Biochemist: The target is ferrous iron transport protein A from Anaerospora: MDDVMPLTLLKRGDKAIVASLEPLTAAHFSKLSAFGILPDVLVCVVQSSPAVILQIDYTKVALDRRIAQGIMVVKLRK

The starting nanobody, numbered sequentially along its chain, is: EVQLVESGGGLVQAGGSLRLSCVASGITISGRSLAWYRQPPGNERDWVATIAGSSTYYADSVKGRFTVSRDNAKNTLYLQMNSLEPEDTATYYCWDLETDIWGQGTLVTVSS

Here is the predicted structure of the unmutated complex.
């Protein structure tokens, strides 16, 4: 089984597949899904601090680290 | 006021076990997303485990050895730590996602 981890453990340049948004509240889930952050979506970390910035296709999305800690991902091996 | 208070830390020999407790007040932990993190001496805070509803997630380094659980009647989050290694030495913190509140931490020292 691939290891599932919080998005915030990833570093700049890492790619991952979103595994679960279950830790987040329904309100956060709705906002993230509107930005295309959903299970099985590929994300690339552009920045890990002070805010998390993800690249999703051609779009960049900025997240608070607290919210990013609730996004569970599987890191892709290089 | 939301408070998280950890306890159960101490000195234990490698191969031993400890159970950490995180008692919550001001929130009801049932169904909430909570996590354990740890900060090894001189290092940054590392993720250990997350519980969300009935789902649990673990860092690779602790999988199979640690178990996160909650007792809703006592409003308490637990971390059962088995087969402890010197690398598990750290201050352990519980964290509540919704409020972004951290506990004060409890020190675990694993001696060889």

Structural biologist: All structures and binding changes here are computed predictions, not measurements.

Biochemist: What does Ser55Arg do in the binder's CDR2?

Structural biologist: It scores below the starting design. Serine hydrogen-bonds to target Glu22, and although arginine could in principle pair with that acid, the variant has no reliable pose to explain the drop.

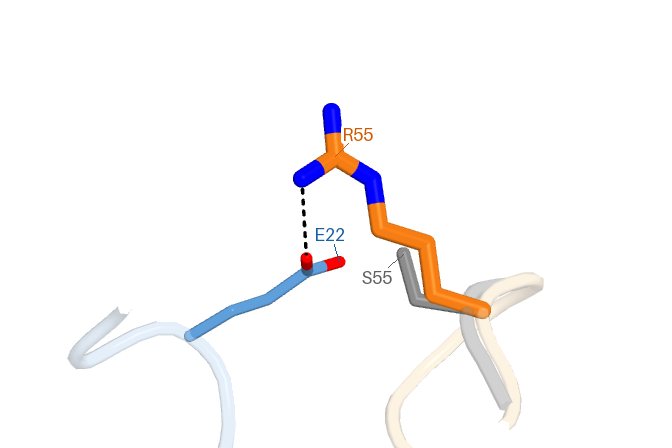
Ser55Arg beside target Glu22, with the old side chain gray, the new one orange and the target blue. These views use one predicted model apiece and draw its polar contacts as dashes; the discussion ignores those that don't recur across predictions.

Biochemist: And Ser55His?

Structural biologist: It also ranks lower, so the start remains the running best. Histidine only grazes target Glu22, and its ring may fit poorly where the small hydroxyl makes a bond.

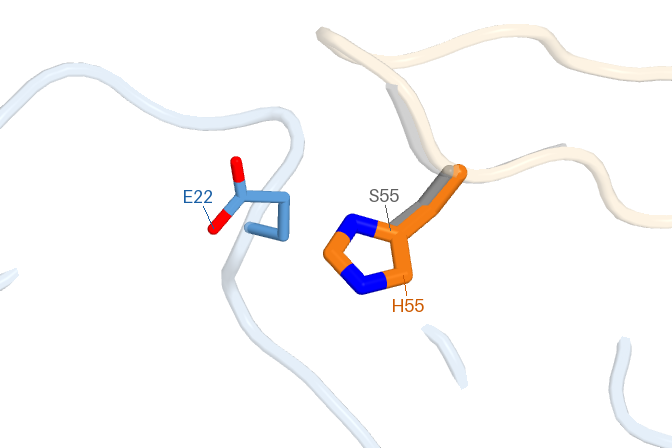
Ser55His beside target Glu22.

Biochemist: What about Asp100Ser in CDR3?

Structural biologist: That is computed to be unfavorable. The aspartate rests against target Arg66, so losing a negative charge there plausibly hurts, though the variant's placement is uncertain.

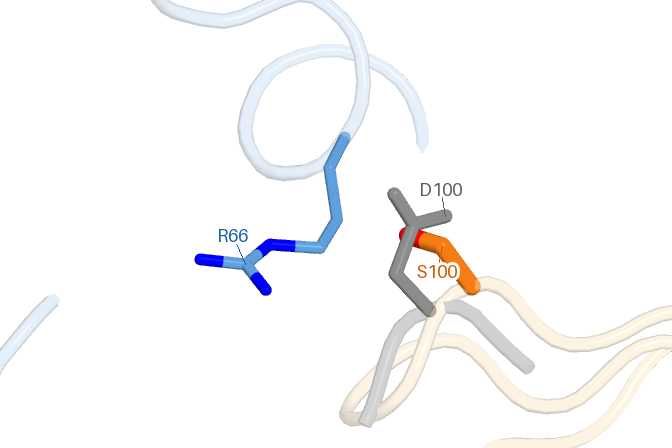
Asp100Ser beside target Arg66.

Biochemist: How does Gly53His fare in CDR2?

Structural biologist: It ranks higher and becomes the running best. Like glycine, histidine hardly reaches target Glu22, but binder Ser54 gains backbone and side-chain hydrogen bonds to that glutamate, and binder Glu98 meets target Thr25. The benefit appears to be indirect.

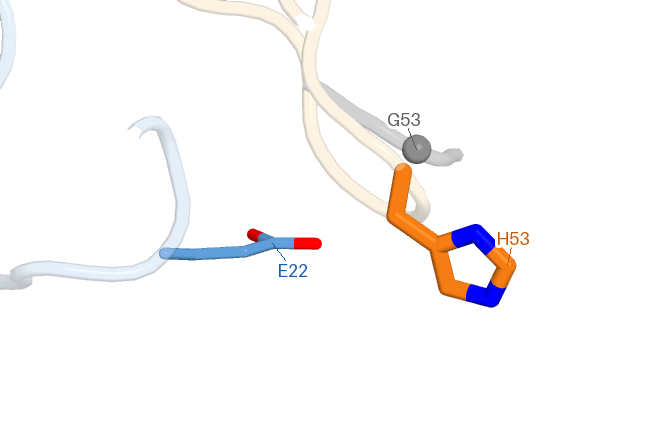
Gly53His beside target Glu22.

Biochemist: With His53 in place, what does Ser55Phe do?

Structural biologist: It scores far below the running best. The ring lies against target Glu22 but cannot replace serine's hydrogen bond. Binder Ser54 also loses both bonds to Glu22, and binder Tyr37 loses one to target Gln69. Nonpolar bulk probably disrupts this polar patch.

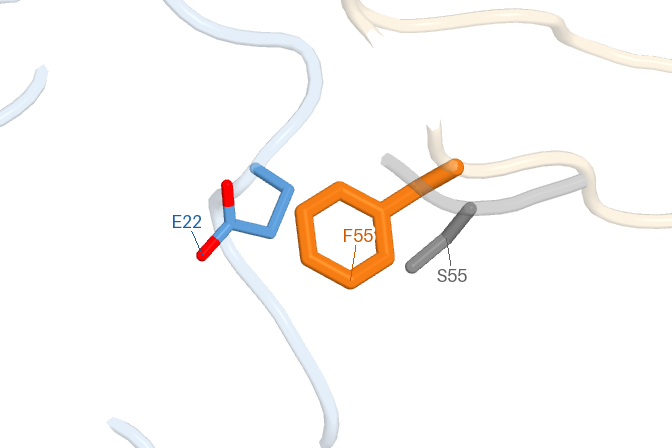
Ser55Phe beside target Glu22.

Biochemist: What happens with Trp95Asn in CDR3?

Structural biologist: It is predicted to be advantageous and is carried forward. Tryptophan leans on target Arg66 and Gln69, whereas asparagine just brushes Gln69. Binder Leu97 trades target Pro23 and Leu24 for Gln69, and binder Tyr57 adds packing against target Ser20. Removing the large ring may let the interface settle differently.

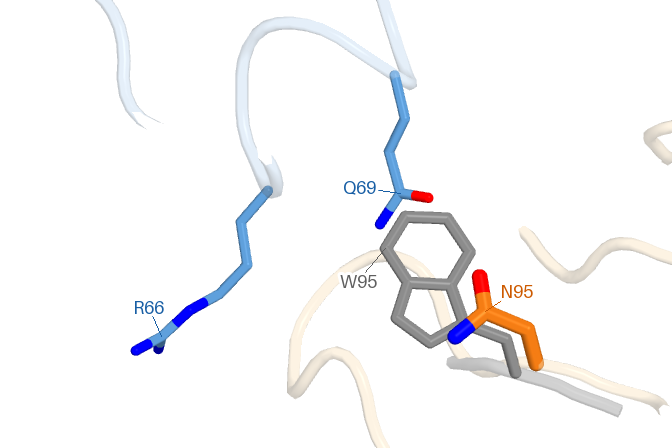
Trp95Asn with target Arg66 and Gln69.

Biochemist: And Leu97Trp, in the same loop?

Structural biologist: It ranks far lower. Leucine sits against target Gln69 and hydrogen-bonds to it through the binder backbone. Tryptophan may be too large, but without a dependable pose that remains a guess.

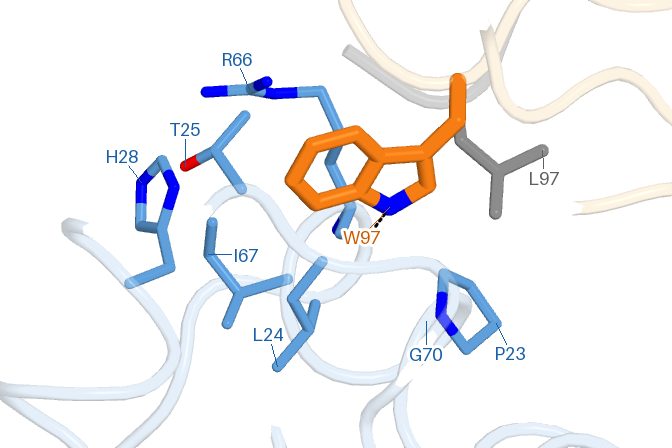
Leu97Trp among target residues including Pro23, Leu24 and Arg66.

Biochemist: What does Tyr57Arg do in CDR2?

Structural biologist: It is predicted to be very damaging. Tyrosine covers target Val4, Ser20 and Met72 and hydrogen-bonds to Ser20. The variant cannot be placed with confidence, but a flexible, charged chain seems a poor match for that partly nonpolar surface.

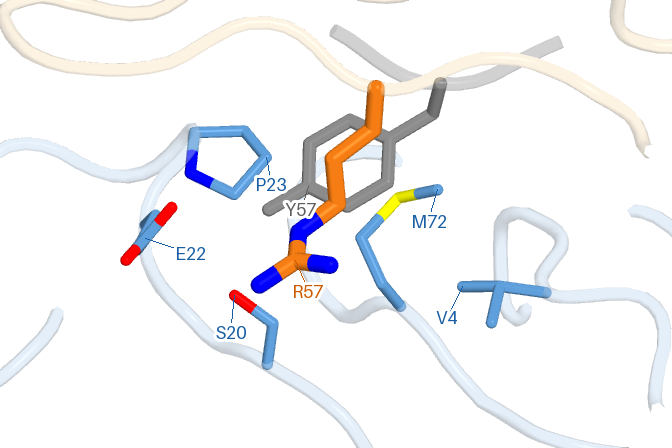
Tyr57Arg among target residues including Val4, Ser20 and Met72.

Biochemist: How about Ala52Ser, also in CDR2?

Structural biologist: It scores about level with the running best, so alanine stays. Both residues contact target Glu22 and Pro23. Binder Tyr57 gains contact with Pro23 while binder Ser54 loses its backbone bond to Glu22, changes that may cancel.

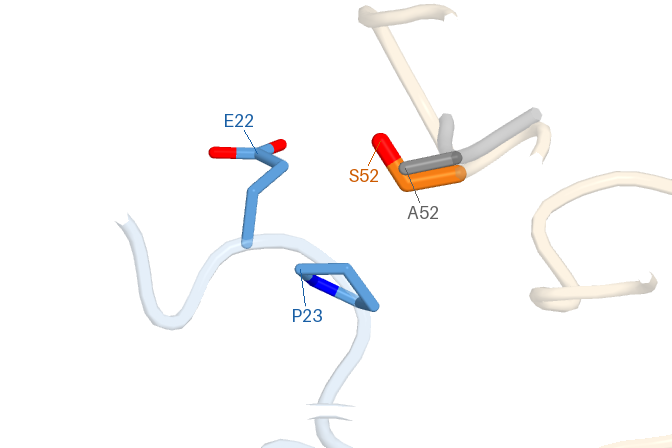
Ala52Ser with target Glu22 and Pro23.

Biochemist: And nearby Ser54Thr?

Structural biologist: It is predicted to be tolerated, with no real gain, and serine is kept. Threonine preserves both the backbone and side-chain hydrogen bonds to target Glu22, suggesting that either hydroxyl serves.

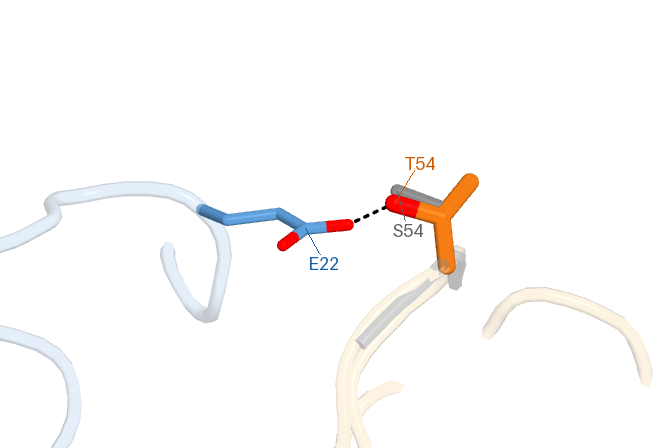
Ser54Thr beside target Glu22.

Biochemist: What comes of Ala52Pro?

Structural biologist: It is inferior by the score. Proline still meets target Glu22 and Pro23, and binder Thr50 gains contact with Pro23, so the contacts don't explain the loss. Proline's rigid backbone may suit the loop poorly.

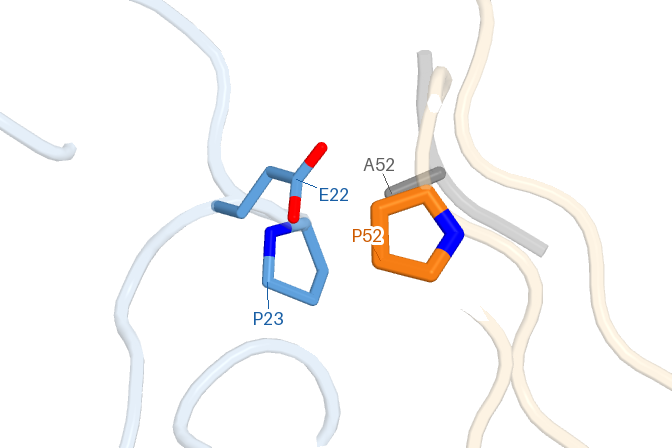
Ala52Pro with target Glu22 and Pro23.

Biochemist: What about His53Ser?

Structural biologist: It ranks about the same, and histidine stays. Serine turns a glancing contact with target Glu22 into a hydrogen bond, so an added bond does not guarantee a better prediction.

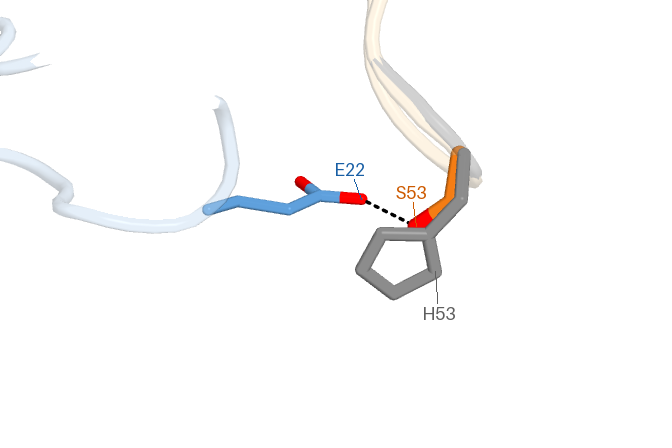
His53Ser beside target Glu22.

Biochemist: How does Tyr57His fare?

Structural biologist: It is computed to be strongly unfavorable. Histidine retains contact with target Met72 but loses Val4 and Ser20, including the hydrogen bond. An aromatic ring alone seems insufficient without tyrosine's reach and hydroxyl.

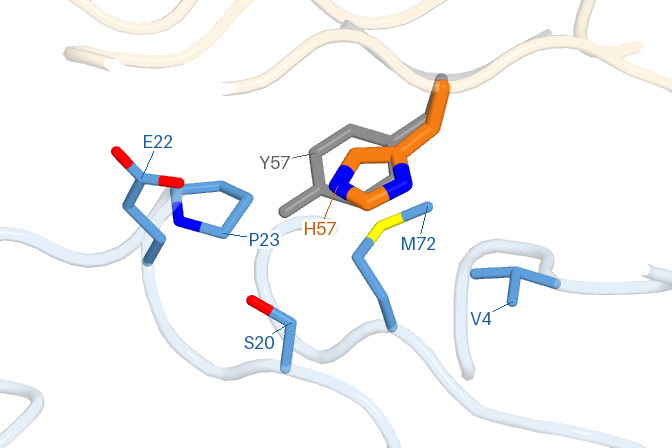
Tyr57His among target residues including Val4, Ser20 and Met72.

Biochemist: And Leu97Gln, back in CDR3?

Structural biologist: It scores below the running best. Glutamine keeps leucine's interactions with target Gln69, adds contact with target Gly70 and hydrogen-bonds to the backbone of target Arg66. Those gains don't account for the result; perhaps removing water from the amide costs more than they repay.

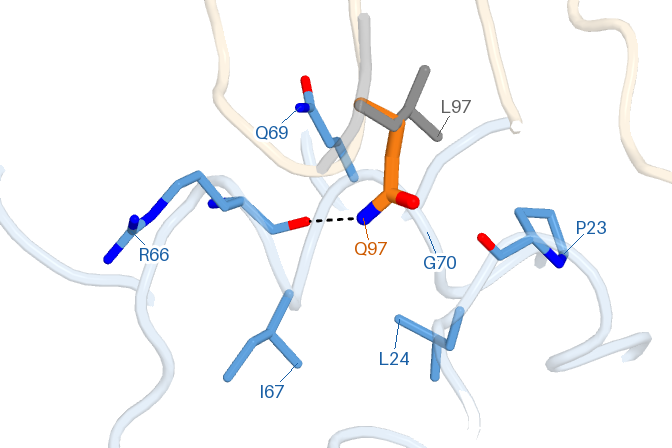
Leu97Gln among target residues including Arg66, Gln69 and Gly70.

Biochemist: What does Ala52Gly do?

Structural biologist: It is superior by the score and becomes the running best. Without the methyl, this position only skims target Glu22 and Pro23, and binder Ser55 loses its side-chain bond to Glu22. However, binder His53 now rests on Pro23 and hydrogen-bonds to the backbone of both target residues. Glycine probably provides the room or flexibility for its neighbor to engage.

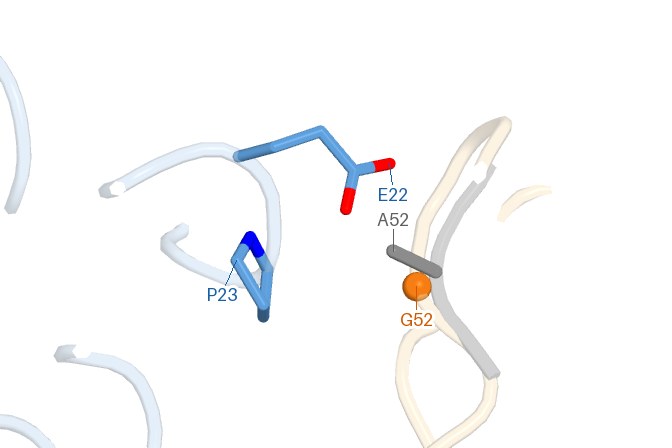
Ala52Gly with target Glu22 and Pro23.

Biochemist: On that background, what about His53Gly?

Structural biologist: The replacement is predicted to be damaging. Glycine keeps its own backbone bond to target Glu22, but histidine's packing and its bonds to the backbone of target Glu22, Pro23 and Leu24 disappear. Bonds to Glu22 from binder Tyr57 and the Ser55 backbone also go, suggesting that histidine helps seat the loop.

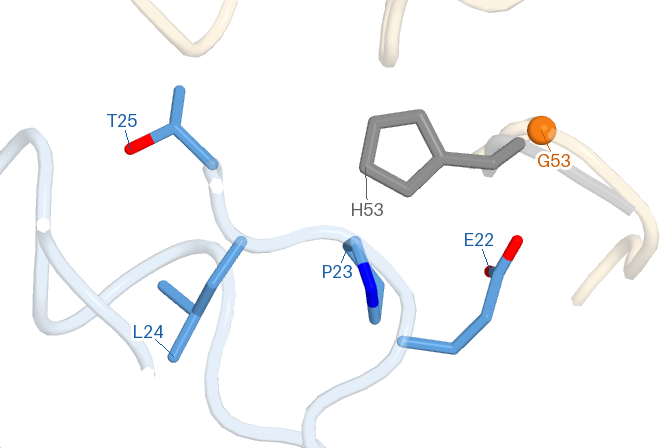
His53Gly with target Glu22, Pro23, Leu24 and Thr25.

Biochemist: And Gly52Glu?

Structural biologist: It ranks far below the running best. No trustworthy pose emerges, but replacing glycine with a long, acidic chain beside target Glu22 and Pro23 could cause both crowding and charge repulsion.

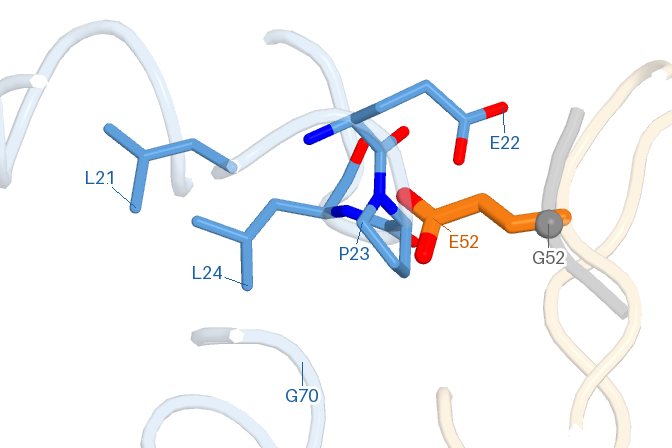
Gly52Glu laid onto the earlier design's pose, among target residues including Glu22, Pro23 and Leu24.

Biochemist: Which design is best overall?

Structural biologist: Ala52Gly/Gly53His/Trp95Asn, which scores far above the start and has a confidently predicted interface: EVQLVESGGGLVQAGGSLRLSCVASGITISGRSLAWYRQPPGNERDWVATIGHSSTYYADSVKGRFTVSRDNAKNTLYLQMNSLEPEDTATYYCNDLETDIWGQGTLVTVSS

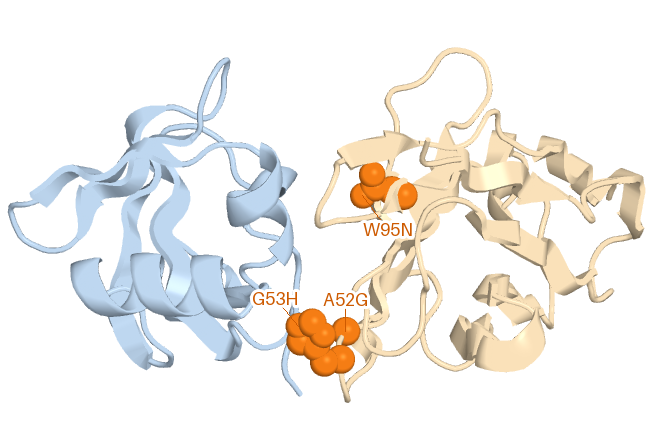
The final complex, with the target pale blue, the binder pale orange and side chains differing from the start as orange spheres.

Biochemist: What does this target want from a binder?

Structural biologist: The predictions favor a CDR2 that hydrogen-bonds to target Glu22 and the adjoining backbone. On the binder, that means glycine at 52, histidine at 53, serine or threonine at 54, and a small serine at 55. Serine matches histidine at 53, though that comparison is made only with Ala52. Tyr57 supplies a ring against target Pro23 and Met72, and bonds to target Ser20 and Glu22.

In CDR3, they favor asparagine over tryptophan at 95, leucine at 97 against target Gln69, and aspartate at 100, which contacts target Arg66 and forms a salt bridge with target Arg65. Binder Trp47 covers target Met5, Pro6, Leu9 and Met72, and binder Ser33 bonds to the backbone of target Pro23, but no variant tests either.

The predictions argue against proline or glutamate at binder position 52, glycine at 53, bulky residues at 55, arginine or histidine at 57, tryptophan or glutamine at 97, and serine in place of the acid at 100.